Side-chain replacements in a minibinder against a peptidase C39-like domain

The target is a peptidase C39-like domain-containing protein from Actinomycetes: MLAWGVDFTAAELRTGVRQTDGFTCGPTVAMVASALLDPAYADGVADYGAEQHRIHAAANRIWPRKLGTTPWGVAATITAHAAELGTRYGWRLFRGRRDHLADVCAAVDTGWPVAMLVGKGVPRHWVLITAHPQETVLRCFEPGSGQVREVAIEEIQQHRIPRLGFPRAYALVLPTG

The starting binder is a 68-residue minibinder with three helices: LSPAETRFFKREYRRSRRFRSQLAGVGREDGESDAEIQRVLAGIREQFAAAARYDPEYAVLLRELEAQ

Predicted complex (target, then binder):
Amino acid sequence: MLAWGVDFTAAELRTGVRQTDGFTCGPTVAMVASALLDPAYADGVADYGAEQHRIHAAANRIWPRKLGTTPWGVAATITAHAAELGTRYGWRLFRGRRDHLADVCAAVDTGWPVAMLVGKGVPRHWVLITAHPQETVLRCFEPGSGQVREVAIEEIQQHRIPRLGFPRAYALVLPTG
Amino acid sequence: LSPAETRFFKREYRRSRRFRSQLAGVGREDGESDAEIQRVLAGIREQFAAAARYDPEYAVLLRELEAQ
Repeated sequence: MLAWGVDFTAAELRTGVRQTDGFTCGPTVAMVASALLDPAYADGVADYGAEQHRIHAAANRIWPRKLGTTPWGVAATITAHAAELGTRYGWRLFRGRRDHLADVCAAVDTGWPVAMLVGKGVPRHWVLITAHPQETVLRCFEPGSGQVREVAIEEIQQHRIPRLGFPRAYALVLPTG
Repeated sequence: LSPAETRFFKREYRRSRRFRSQLAGVGREDGESDAEIQRVLAGIREQFAAAARYDPEYAVLLRELEAQ
């Protein structure tokens, strides 16, 4: 019944599973990743809009809410739920044109969603890689629109990712042990 | 600021400094201009500057960390 990485319908994506302002993209992808990894958490979230703000406040208890969420902040948030499955999330830099994202593909192929930090000129936005439907294609949840988009790995390598609205990747948050 | 809050801020600043250094290295390997790299680094540093504008105690702590 519960499908890994593709549970979100268009209706579910329309309502509470998108960022509610320009500052909650990181918390939103962390919430979705946590829900995919932890069914009890997923069942307990009554209001996805309110939950992303709770995560934002918790991850930034010292920082003003207008600041974005760091790669290590996203990793720590997801680790709280992945640890019950015996796994810790960490982060690494995107390595440029030579990065084939093999570890990303392996992670999503085994049911571990991967967060990706993107931007134009500067890192500005988070998306969540939820599936690897074809060898060269990743499926990404985009929290600004609440839509799921397919992205070619070559587009990421070439710094040209039109479907995500930002051309460049900067960092990845994925299982590290 | 409590001691726990101070330790948290210092840790986040040092992680950010390491992240910026590593990102600059990848950018150079990828053939990015110095101007492009500095623009990205400045954007990331702005997160700490924004916290400093929000709260004077963070401003003092940030100034001390930047002097190191």

All structures and binding effects described here come from computation, not from measurement.

The site spans several patches of the target. Binder helix 1 runs from target Ile62 and Trp63, across a hydrophobic surface around Trp72 and Leu93, to a polar edge at Arg97 and His159. The binder loop that follows meets target Arg168, helix 2 returns past target Tyr170, Pro123 and Leu67, and helix 3 touches target Ile62. Each mutant is built on and compared with the template, meaning the best design so far, which at first is the starting binder.

The interface after Leu23→Ser and Val40→Glu is predicted to be less stable. In the template, binder Leu23 rests against target Leu93 and Tyr170, and binder Val40 against target Gly121, Pro123 and Tyr170. The mutant cannot be placed reliably on the target, so its contacts are unknown. Both replacements bring polar groups to a largely nonpolar patch, a likely cost, but their effects cannot be separated.

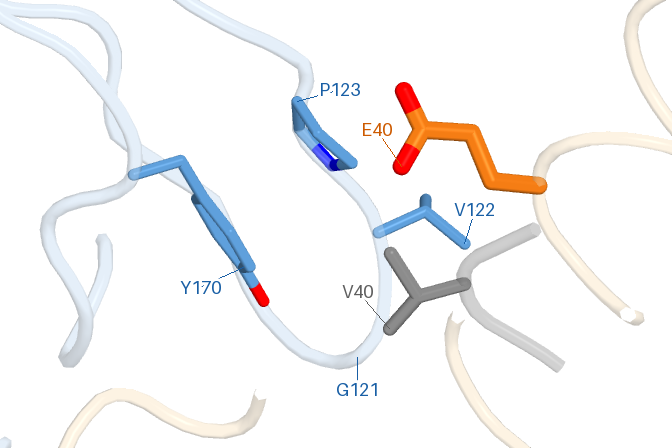
Val40→Glu is overlaid on the template's pose near target Gly121, Val122, Pro123 and Tyr170, with the old side chain gray, the new one orange and target residues blue. Throughout, dashed lines are the polar contacts of just the one model drawn; the text follows the consensus of the predictions, so the two can differ.

For the mutant with Phe8→Ile and Leu23→Ser, predicted affinity declines. Binder Phe8 lies against target Ile62 in the template, and no dependable binding mode emerges for the mutant. Isoleucine stays hydrophobic but lacks the broad ring. Serine at binder position 23 is common to both mutants so far, which makes it a suspect without isolating its effect.

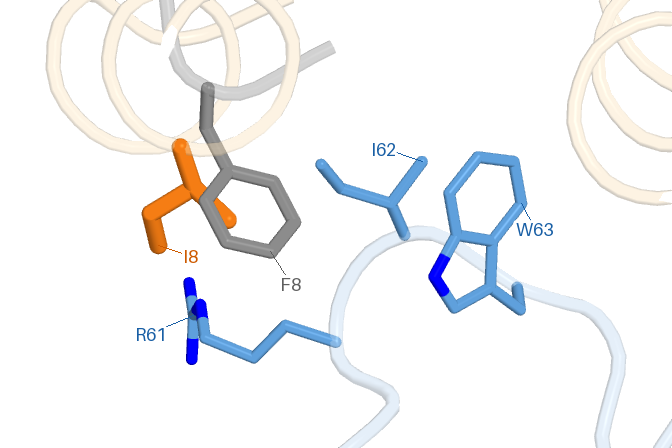
Phe8→Ile is shown with target Arg61, Ile62 and Trp63.

Ile44→Tyr weakens modelled binding to the target. Binder Ile44, in helix 2, sits against target Pro123, while the mutant's placement is uncertain. Aromatic rings often stack well on proline, but here a long, rigid tyrosine may not fit the space that isoleucine fills.

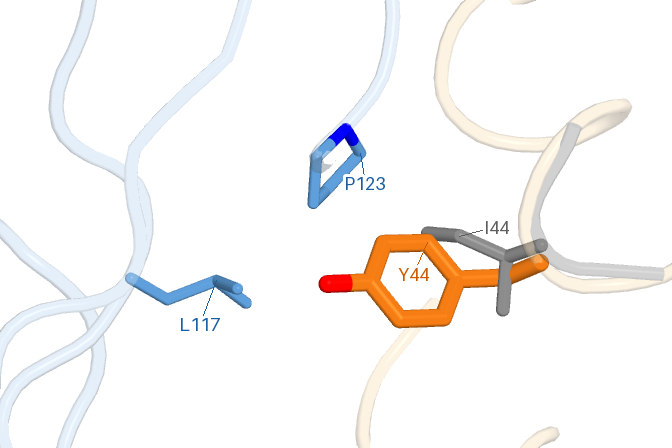
Ile44→Tyr is shown with target Leu117 and Pro123.

With Phe19→Trp, computed binding worsens. Binder Phe19 projects from helix 1 into a hydrophobic cluster of target Pro71, Trp72, Trp91 and Leu93. There is no trustworthy model of the mutant complex, but since tryptophan is also aromatic, its greater bulk or different shape is a plausible cause.

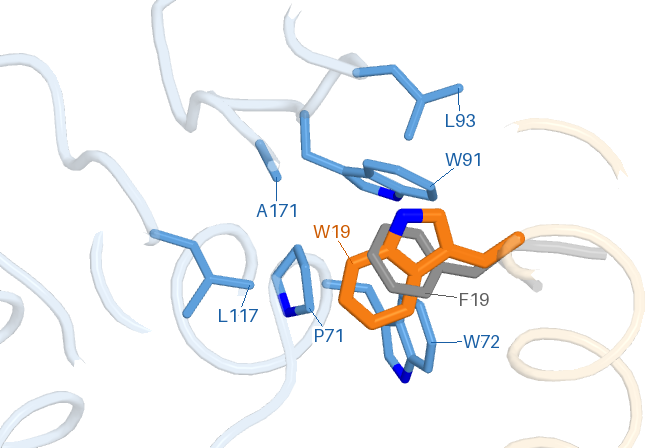
Phe19→Trp is shown among target Pro71, Trp72, Trp91, Leu93, Leu117 and Ala171.

The interface after Leu23→Trp is expected to be less stable. Leucine's fit against target Leu93 and Tyr170 gives way to a poorly defined complex. Hydrophobic character alone seems insufficient here, perhaps because the large indole ring holds binder helix 1 away from the target's strands.

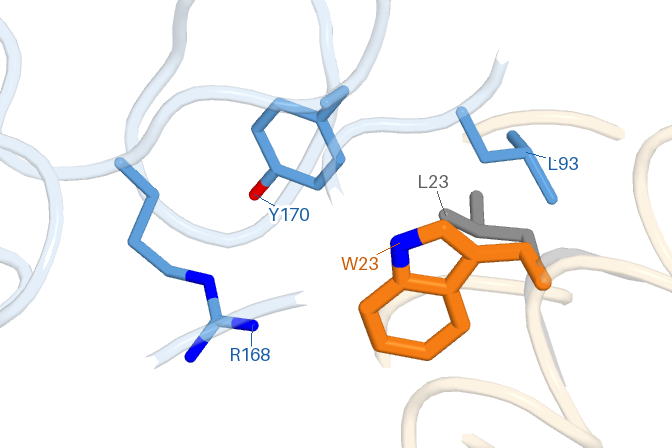
Leu23→Trp is shown with target Leu93, Arg168 and Tyr170.

For the Leu23→Val mutant, predicted affinity holds about steady. Valine still meets target Tyr170 but no longer reaches Leu93, and binder Val40 loses its own contact with target Tyr170. A smaller aliphatic side chain thus appears tolerable despite the sparser packing. With no clear gain, the template keeps leucine.

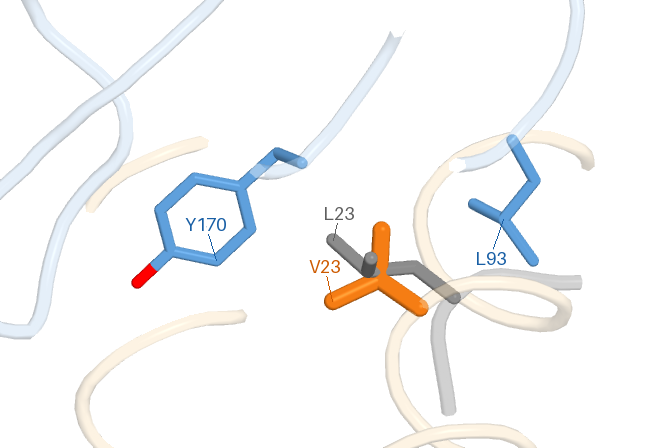
Leu23→Val is shown with target Leu93 and Tyr170.

Combining Ser16→Val with Leu23→Val weakens predicted binding. Binder Ser16, in helix 1, lies against target Trp72 in the template, and the mutant finds no convincing position. Because Leu23→Val alone is roughly neutral, the loss points to Ser16→Val, by itself or in combination. Valine branches close to the backbone, so it may crowd the target's ring or sit poorly in the helix.

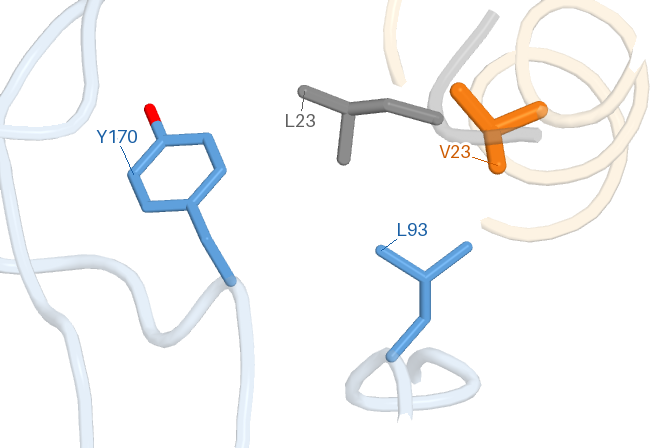
Leu23→Val is overlaid on the template's pose beside target Leu93 and Tyr170.

With Arg39→Lys, computed binding stays about the same. Either side chain at this helix 2 position only grazes target Gly121 and Val122, so exchanging one positive residue for another probably matters little. Binder Glu12 gains packing against target Trp72 without evident benefit, and the replacement is not kept.

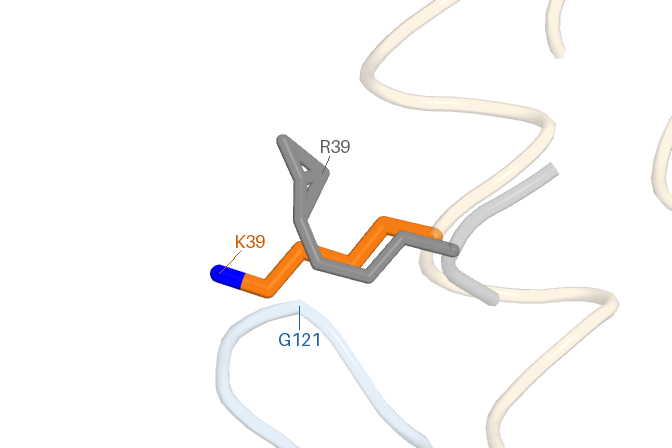
Arg39→Lys is shown with target Gly121.

The modelled interface after Asp30→Tyr is less stable. Binder Asp30, at the end of helix 1, touches target Gly96, forms a backbone hydrogen bond and a salt bridge with Arg97, and hydrogen-bonds to His159. The mutant's contacts cannot be assigned, but tyrosine removes the negative charge and adds a ring, which probably suits this polar edge poorly.

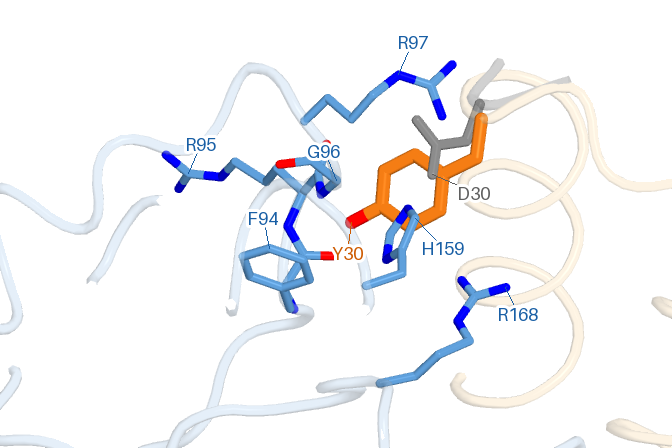
Asp30→Tyr is overlaid on the template's pose near target Gly96, Arg97, His159 and Arg168.

For the Asp30→Gly mutant, predicted affinity falls. Again the complex is too uncertain to inspect. Glycine cannot crowd the target, which suggests that the acidic side chain near target Arg97 and His159 is useful in itself. Its flexibility may also loosen the end of the binder helix.

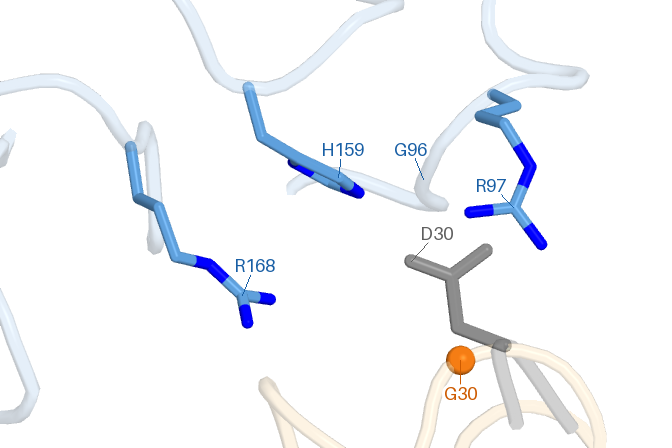
Asp30→Gly is overlaid on the template's pose near target Gly96, Arg97, His159 and Arg168.

Asp30→Glu strengthens predicted binding to the target, and this mutant becomes the template. Binder Glu30 still touches target Gly96 and hydrogen-bonds to His159 and the backbone of Arg97, although the salt bridge is absent from this model. The contacts alone do not explain the gain. One possibility is that the extra methylene lets the carboxylate reach its partners with less strain.

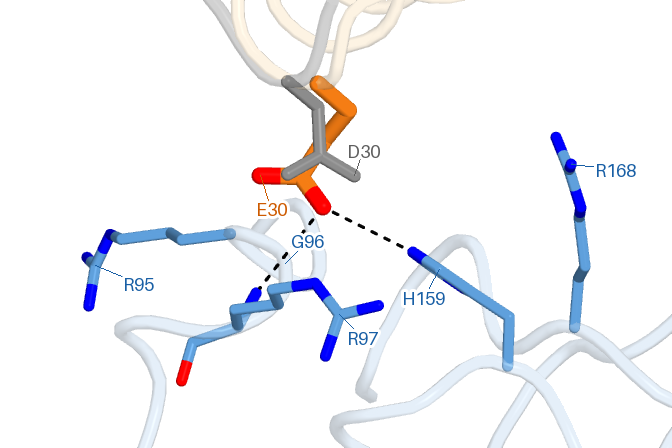
Asp30→Glu is shown with target Arg95, Gly96, Arg97, His159 and Arg168.

With Glu12→Leu, computed binding worsens sharply. In the template, binder Glu12 in helix 1 hydrogen-bonds to target Trp72, whereas the mutant has no well-defined bound arrangement. A leucine side chain cannot make that bond. Even among aromatic neighbours, a directional polar contact may be what holds the helix in register.

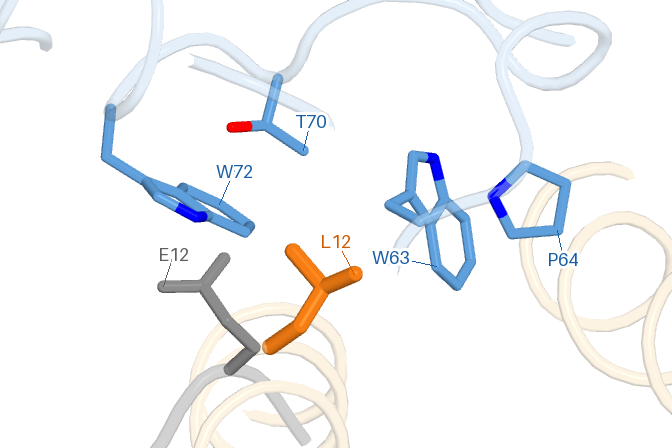
Glu12→Leu is shown with target Trp63, Pro64, Thr70 and Trp72.

The interface after Gln47→Pro and Tyr54→Arg is predicted to be more stable, and both helix 2 replacements enter the template. Binder Gln47 only skims target Trp63, Lys66, Thr69 and Thr70, and proline makes similarly light contact with target Trp63 and Leu67. At binder position 54, neither residue engages the target consistently in this comparison. These contacts leave the gain unexplained, and neither replacement can take the credit alone. Proline often bends a helix, so a change of shape is conceivable.

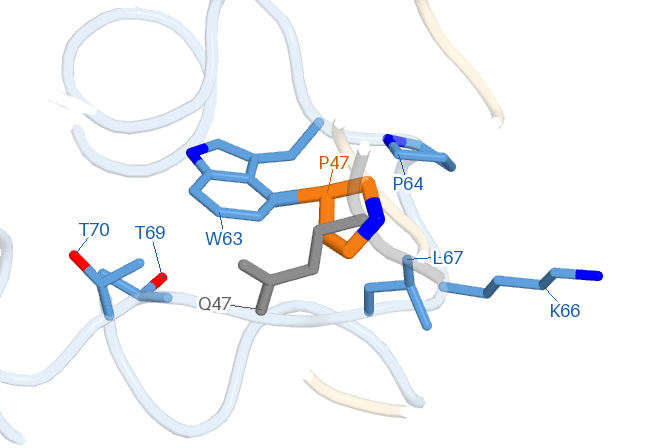
Gln47→Pro is shown with target Trp63, Pro64, Lys66, Leu67, Thr69 and Thr70.

For the Glu32→Asp mutant, predicted affinity improves, and the replacement is carried forward. This binder loop residue forms a salt bridge with target Arg168 both before and after. The shorter aspartate may make the same pairing while giving up less freedom of motion. Together with binder position 30, this suggests that the best length for an acid depends on local geometry.

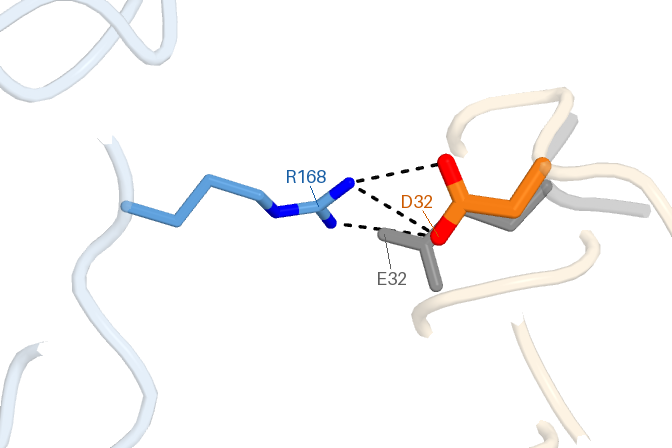
Glu32→Asp is shown with target Arg168.

Glu12→Trp greatly weakens modelled binding. In the current template, binder Glu12 lies against target Trp63 and Trp72 and hydrogen-bonds to the latter. Tryptophan instead touches target Leu67 and Trp72, without the bond. Helix 2 is affected too: binder Phe48 gains contact with target Leu67, while binder Val40 and Pro47 lose target Tyr170 and Trp63, respectively. As with leucine, hydrophobic surface seems a poor substitute for the hydrogen bond.

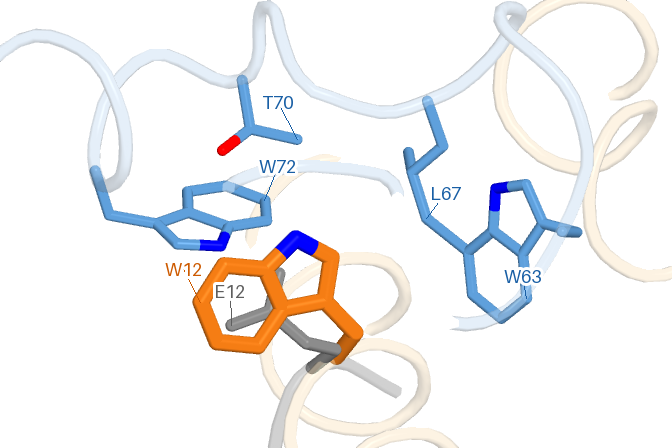
Glu12→Trp is shown with target Trp63, Leu67, Thr70 and Trp72.

With Phe9→Met and Ser16→Thr, computed binding worsens, so the template stands. Locally, helix 1 changes little: methionine meets target Ile62 as phenylalanine does, and threonine, like serine in this template, only brushes target Trp72. Farther away, binder Pro47 gains contact with target Pro64, but binder Phe19 loses target Ala171, and binder Val40 loses target Pro123 and Tyr170. The pair may shift how the whole binder sits, though the share of each replacement is unknown.

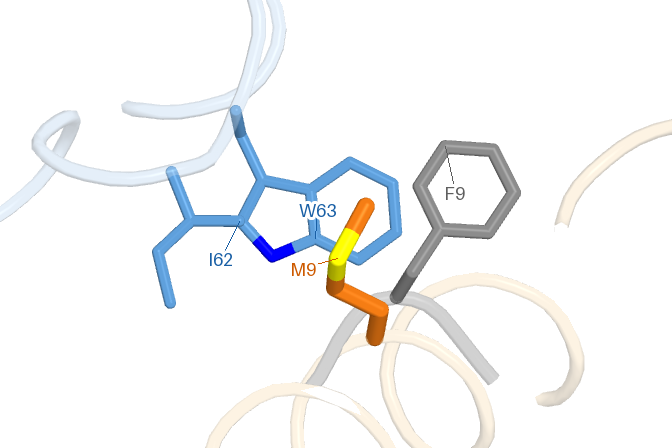
Phe9→Met is shown with target Ile62 and Trp63.

The best design overall carries Asp30→Glu, Glu32→Asp, Gln47→Pro and Tyr54→Arg: LSPAETRFFKREYRRSRRFRSQLAGVGREEGDSDAEIQRVLAGIREPFAAAARRDPEYAVLLRELEAQ

It is predicted to bind far better than the starting binder, and its interface is modelled with confidence. In this model, binder Glu30 does form a salt bridge with target Arg97, and binder Pro47 rests against target Trp63 and Leu67. Binder Arg54 hydrogen-bonds to the backbone of target Ile62 and touches Pro64, although these contacts are not steady when the arginine is first introduced.

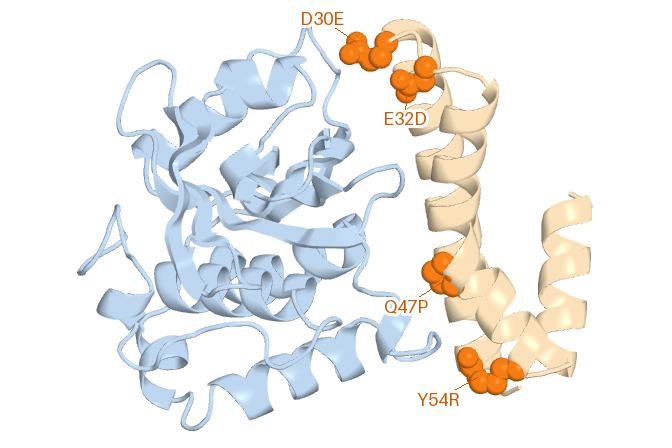
The whole final complex is shown with the target pale blue, the binder pale orange and the side chains that differ from the start as orange spheres.

For this target, the predictions favor a closely fitted hydrophobic face with well-placed acids. At its center, binder Phe19 occupies the cluster around target Trp72, Trp91 and Leu93. Moderately sized aliphatic residues at binder positions 23, 40 and 44 cover target Leu93, Tyr170 and Pro123, with leucine or valine acceptable at 23. Binder Phe8, Phe9, Phe48 and Tyr58 cover target Ile62 and Trp63, and nearby binder Pro47 and Arg54 are favored as a pair. The preferred binder acids are Glu12, for its hydrogen bond to target Trp72, the longer glutamate at 30, facing target Arg97 and His159, and the shorter aspartate at 32, facing target Arg168.

The predictions argue most strongly against trading binder Glu12 for a hydrophobic residue. They also disfavor removing the acid at 30 and placing larger aromatic side chains at 19, 23 or 44. More tentatively, since the evidence comes from paired replacements, they disfavor polar residues at 23 and 40 and side chains that branch near the backbone at 16.